Mutating a minibinder against toxin YafO

The target is YafO, the toxin of a bacterial toxin-antitoxin pair, modelled here with this sequence: MQVTVEYNQDSFDYFFSPVFVEFPDLKQTLVDDFIIYKSTGTLPSYFGRDTSYHRPPDIEDAGLMHLHLAIGENKFEPIKNGTDISTPQKLQWHKTSNTALVYAQNLFDENRYSLIALFHPVAHMSANNHNRMRVLAGYARDFRNTMFD

The binder is a 74-residue minibinder, two helices joined by a loop, and it starts as: SSREEIRAALAELLRVAQQIIQLVEANRRRRYGPGDDLDEFLEAERRYREKLRELRREFRRAKRELRRLLREAQ

The site on the target has two main parts. Loop residues Leu107, Phe108, Met147 and Phe148 form a hydrophobic patch, edged by the acidic Asp109 and Glu110, that faces both binder helices. His54, Glu60, Asp61, Gln89, Lys90 and Trp93 meet the binder's loop and the start of its second helix. Every structure and every effect on binding described here comes from computation, not experiment. Each round mutates the best design so far, called the template.

Round 1 makes R56I in the second helix. The binder's Arg56 hydrogen bonds to the backbone of target Asn106 and Leu107 and lies against Phe108 and Glu110. In the prediction, the variant looks like a worse binder than the template. Ile56 still touches target Phe108 and Glu110, but its side chain cannot donate hydrogen bonds. That probably explains the loss, which a few new contacts elsewhere do not offset. Arg56 stays.

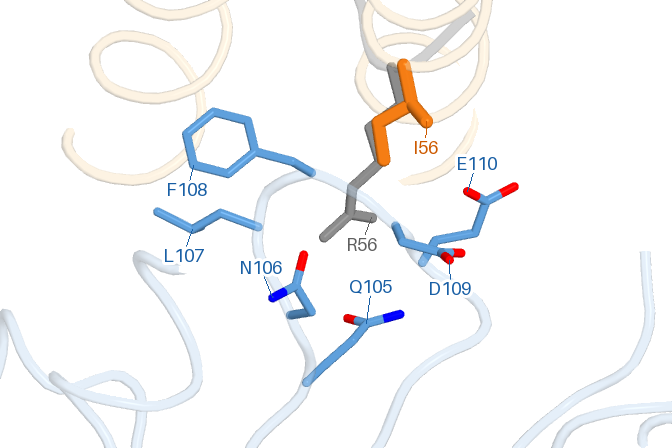
R56I beside target residues Gln105 to Glu110, with the old side chain in gray, the new one in orange and the target's residues in blue. Each close-up shows one of several predicted models, with close polar atoms joined by dashes; the discussion ignores those that don't recur across predictions.

Round 2 makes L13M in the first helix, where the binder's Leu13 rests on target Phe148. Carrying L13M, the binder is predicted to bind much like the template. Methionine reaches the same ring, so either hydrophobic side chain seems to serve. The template keeps leucine.

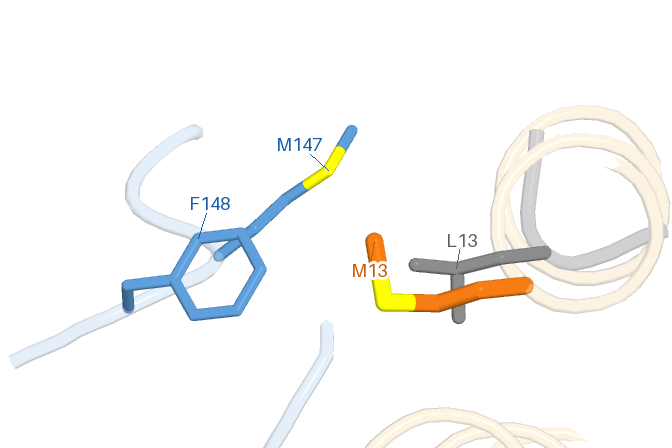
L13M with target Met147 and Phe148.

Round 3 pairs A17R with I20E, both in the first helix. The binder's Ala17 sits against target Phe108 and Met147, and its Ile20 against target Leu107 and Phe108. In this model, the pair appears to leave the binder far worse at binding. Neither new residue holds a steady contact, and binder Leu13 and Val24 also come off the patch, while its Gln18 and Ile21 move onto it. The likely cause is the cost of pressing charges against a nonpolar surface, though the two mutations' shares are unknown. Both are dropped.

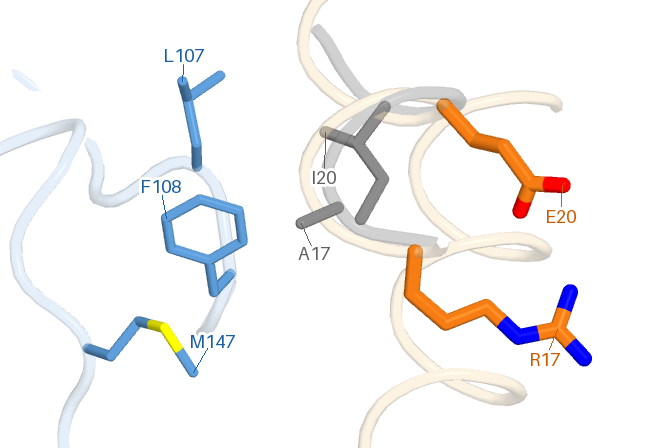
A17R and I20E with target Leu107, Phe108 and Met147.

Round 4 makes F59G in the second helix, where the binder's Phe59 lies on target Phe108 and Met147. As far as predicted binding goes, F59G is detrimental. Glycine loses both contacts, and binder Leu13 replaces Leu14 against target Met147. Removing the ring probably leaves a gap in the hydrophobic packing, and glycine may also loosen the helix. Phe59 stays.

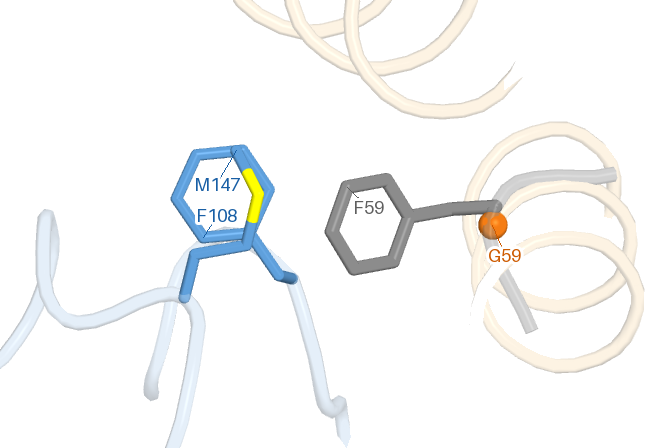
F59G with target Phe108 and Met147.

Round 5 makes R30M in the binder's loop, where Arg30 only grazes target His54. If R30M is made, the binder is expected to bind better. The backbone of Met30 now hydrogen bonds to that histidine. Since the side chain makes no such contact itself, the benefit may be indirect, perhaps from easing repulsion in a run of consecutive arginines. This variant becomes the template.

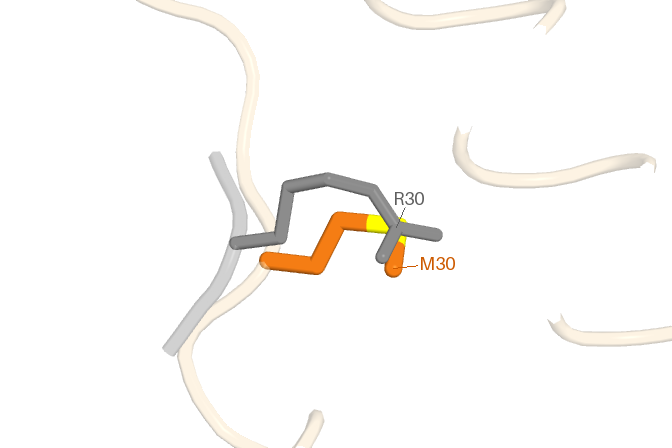
R30M, with no target residue near enough to be drawn.

Round 6 makes M30L, replacing the binder methionine whose backbone bonds to target His54. The model estimates that M30L leaves binding about unchanged. Leu30 only brushes the histidine, so the hydrogen bond looks dispensable. This suggests that the previous gain owes more to removing arginine than to anything special about methionine. The template keeps Met30.

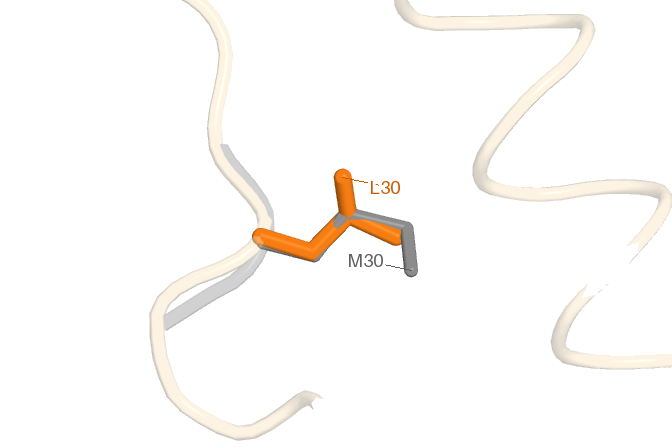
M30L, with no target residue close enough to appear.

Round 7 combines R31E in the loop with R60A in the second helix. The binder's Arg31 leans on target His54 and forms a salt bridge with target Glu60, while its Arg60 pairs with target Glu110. The computed variant looks like a better binder than the template. Glu31 keeps the histidine contact and forms a salt bridge with target Arg55, although it sits near the like charge of target Glu60. Ala60 has no steady contact, and binder Arg53 takes over the pairing with target Glu110. An acid may suit the arginine-rich loop as well as its new partner, but neither mutation is tested alone. Both join R30M in the template.

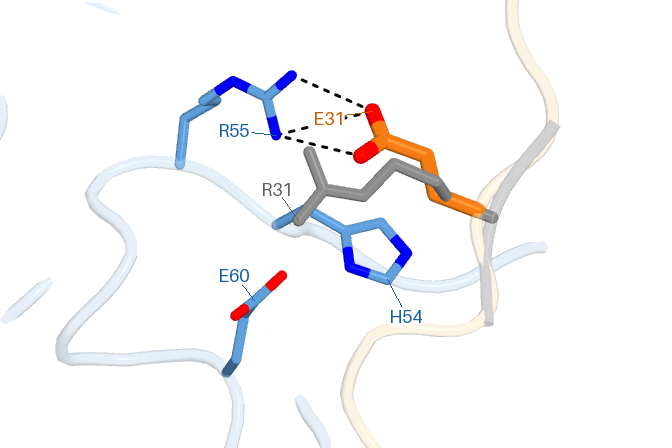
R31E with target His54, Arg55 and Glu60.

Round 8 makes I20W, at the binder isoleucine that nestles against target Leu107 and Phe108. Carrying I20W, the binder is predicted to bind far worse than the template. Trp20 touches the same residues, but binder Leu13 and Val24 lose their hold on the patch, and a salt bridge that the template makes between its Arg29 and target Glu60 breaks. The bulky ring probably props the helix away from the target, so being hydrophobic does not appear to be enough here. Ile20 stays.

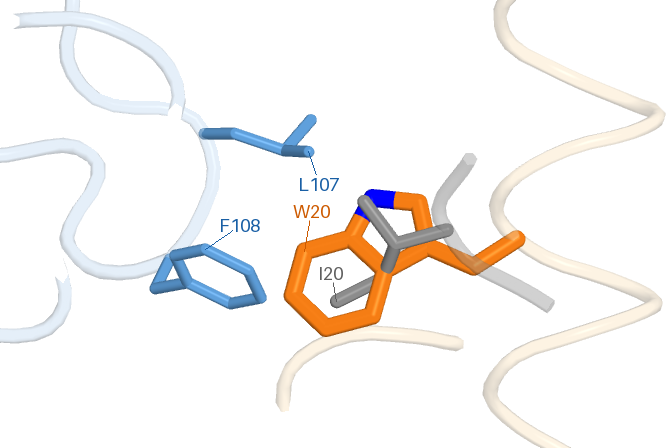
I20W with target Leu107 and Phe108.

Round 9 makes A44R and A73S in the binder's second helix, where neither alanine is in steady contact with the target. In this model, the pair appears to leave the binder no better or worse at binding. The new residues also stay clear of the target, which likely explains the result, and binder Asp39 settles against target Lys90 to no evident benefit. Neither mutation is kept.

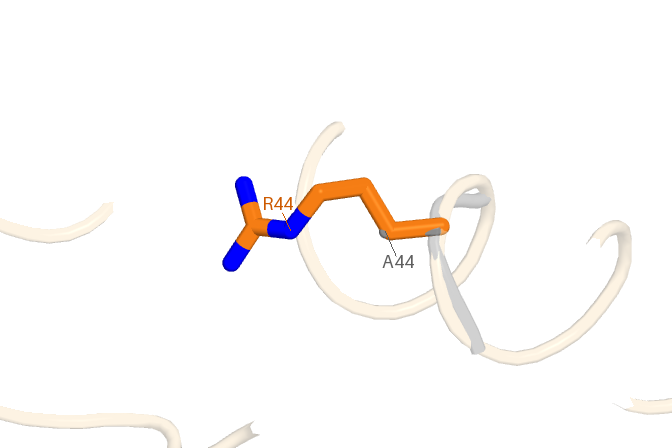
A44R, with no target residue within drawing distance.

Round 10 makes E25W in the first helix and R28K in the loop. The binder's Glu25 just grazes target Asp61, and its Arg28 lies against target Glu60. As far as modelled binding goes, the pair is neutral. Both new side chains rest on target Asp61, and Lys28 keeps the old arginine's contact. Extra packing on these acidic residues may be worth little, since they offer scant nonpolar surface. The template is unchanged.

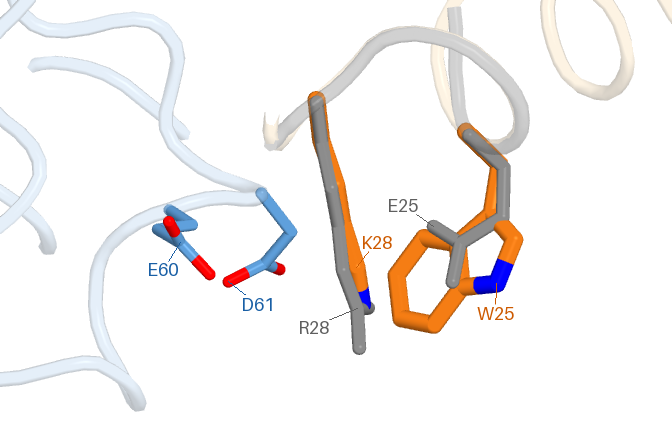
E25W and R28K with target Glu60 and Asp61.

Round 11 makes Y32K in the loop and F41V in the second helix. The binder's Tyr32 and Phe41 both press against target Trp93. If these mutations are made, the binder is expected to bind far worse. Neither Lys32 nor Val41 keeps a steady contact. The loop also loses its contacts with target His54 and its salt bridge to target Glu60, though binder Arg28 gains one to target Asp61. The aromatic cluster around the tryptophan plausibly anchors this end of the binder, but the round cannot say which ring matters more. Both mutations are discarded.

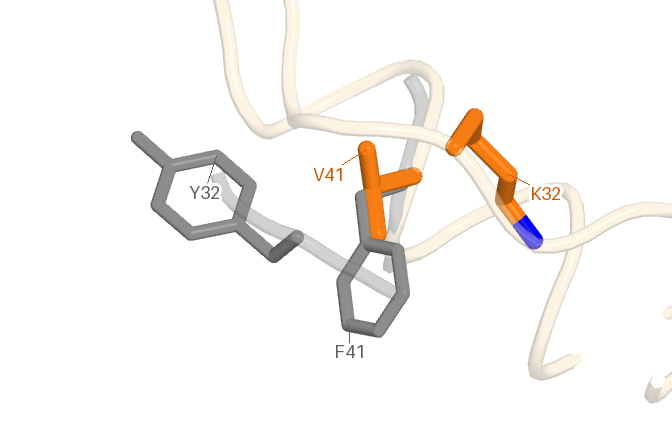
Y32K and F41V, with the old binder laid onto the new pose and no target residue near enough to be drawn.

Round 12 makes R29L and Y32W in the loop. The binder's Arg29 forms a salt bridge with target Glu60, and its Tyr32 touches target Trp93. The model estimates that the pair greatly diminishes binding. Neither replacement holds on to the target, and the loop's contacts with target His54 and Arg55 disappear. Binder Pro34 now meets target Trp93, which suggests that the loop has shifted. The larger ring may not fit where tyrosine does, although R29L could contribute. The template stands.

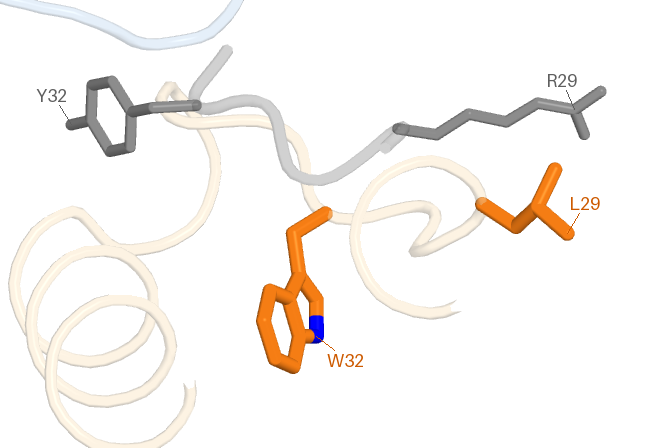
R29L and Y32W, with the old binder superimposed on the new pose and no target residue close enough to appear.

Round 13 makes A17P and E25P in the first helix. In the template, Ala17 touches target Phe108 and Glu25 hardly reaches target Asp61. The modelled variant looks like a far worse binder than the template. Pro17 contacts target Phe108 and Met147, while Pro25 has no steady partner. Binder Leu13 leaves target Phe148, and the loop loses bonds to target His54 and Glu60. Proline lacks the backbone amide hydrogen that a helix relies on, so distortion from one or both mutations is the likely cause. Neither is carried forward.

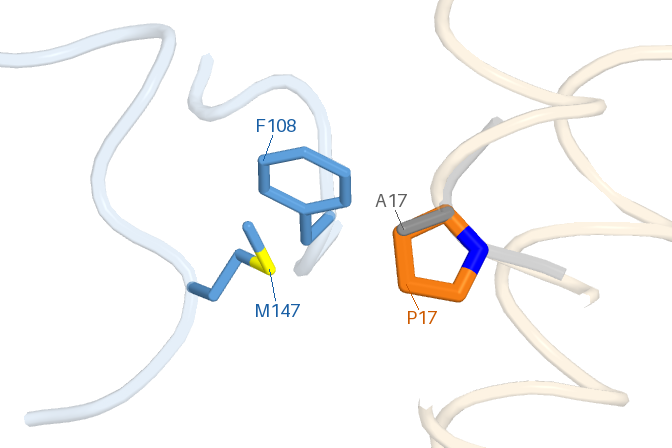
A17P with target Phe108 and Met147.

Round 14 makes F41K and R56W in the second helix. The binder's Phe41 rests on target Trp93, and its Arg56 bonds to the backbone of target Asn106 and Leu107 while lying against Phe108 and Glu110. Carrying both mutations, the binder is predicted to bind worse than the template. Lys41 still touches target Trp93. Trp56 keeps most of the arginine's contacts and adds target Gln105, but loses the bond to Asn106, and the loop's hydrogen bond to target His54 also goes. Poorer hydrogen bonding at binder position 56 would agree with round 1, though the missing ring at position 41 may matter too. Both are dropped.

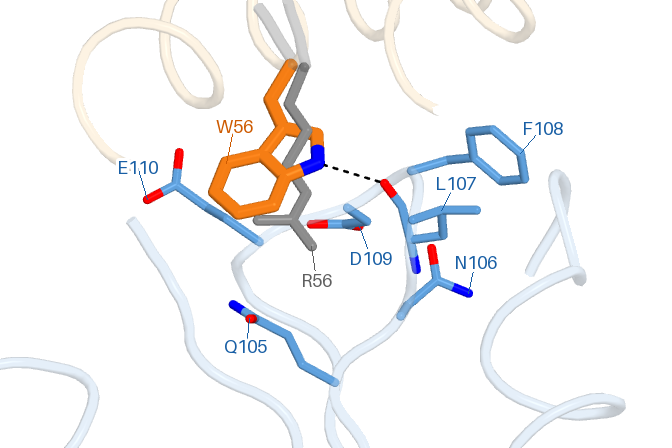
R56W beside target residues Gln105 to Glu110.

Round 15 makes L42F in the second helix, where the binder's Leu42 lies against target Gln89 and Lys90. In this model, L42F appears to leave binding about where it was. Phe42 keeps those contacts and also reaches target Trp93. The contacts do not explain why that addition brings no gain. Leu42 stays.

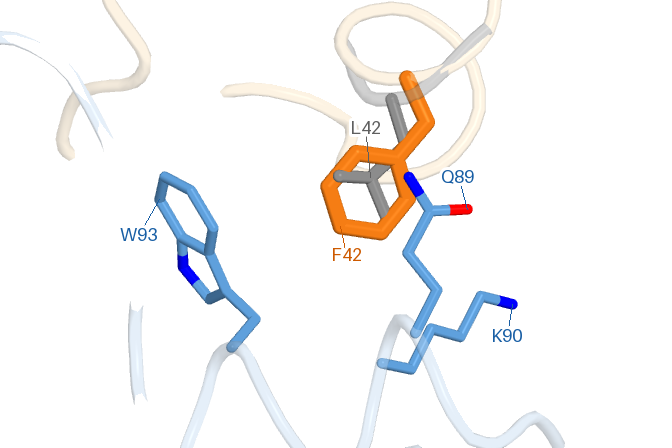
L42F with target Gln89, Lys90 and Trp93.

Round 16 makes R29K in the loop, where the binder's Arg29 pairs with target Glu60. As far as computed binding goes, R29K is neutral. Lys29 only skims target His54 and Glu60, so the salt bridge seems to count for little, at least while the positive charge remains. This hints that Y32W contributes to the loss in round 12, without proving it. The template keeps Arg29.

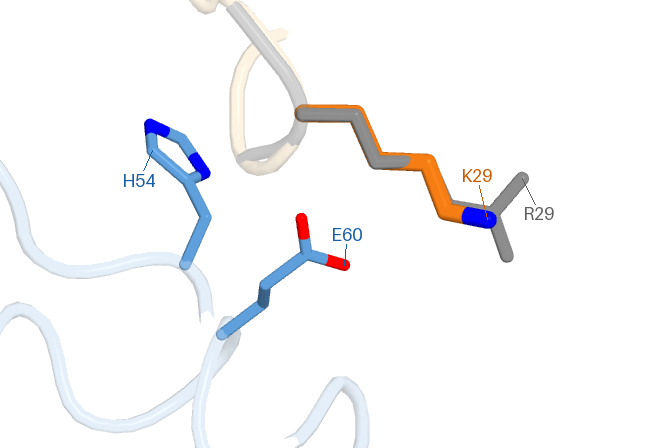
R29K with target His54 and Glu60.

The best design overall is the template from round 7, which carries R30M, R31E and R60A and is predicted to bind better than the start, with a confidently modelled interface. Its sequence is: SSREEIRAALAELLRVAQQIIQLVEANRRMEYGPGDDLDEFLEAERRYREKLRELRREFARAKRELRRLLREAQ

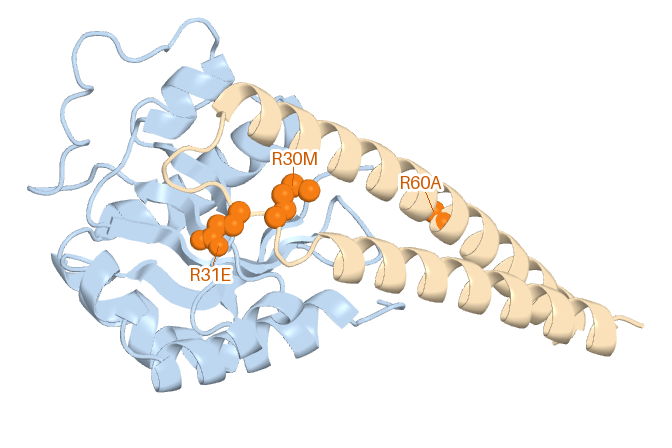
The whole final complex, with the target in pale blue, the binder in pale orange and the side chains that differ from the start as orange spheres.

The predictions favor a binder that covers the target's Leu107, Phe108, Met147 and Phe148 with nonpolar side chains of fitting size. On the binder, that means leucine or methionine at position 13, the small Ala17, the medium-sized Ile20 and Val24, and the ring of Phe59. They also favor arginine at binder position 56, where it can hydrogen bond to the backbone of target Asn106 and Leu107. At the other end they favor keeping the binder's Tyr32 and Phe41 together on target Trp93, with leucine or phenylalanine at position 42.

In the binder's loop, the predictions prefer methionine or leucine to arginine at position 30, and a glutamate at 31 facing target Arg55, the latter tested only alongside R60A. They tolerate lysine at binder position 29 and are indifferent to the added packing on target Asp61. They disfavor charging binder positions 17 and 20 together, tryptophan at 20, glycine at 59, the pair of prolines in the first helix, and every variant tried that replaces Tyr32, Phe41 or Arg56.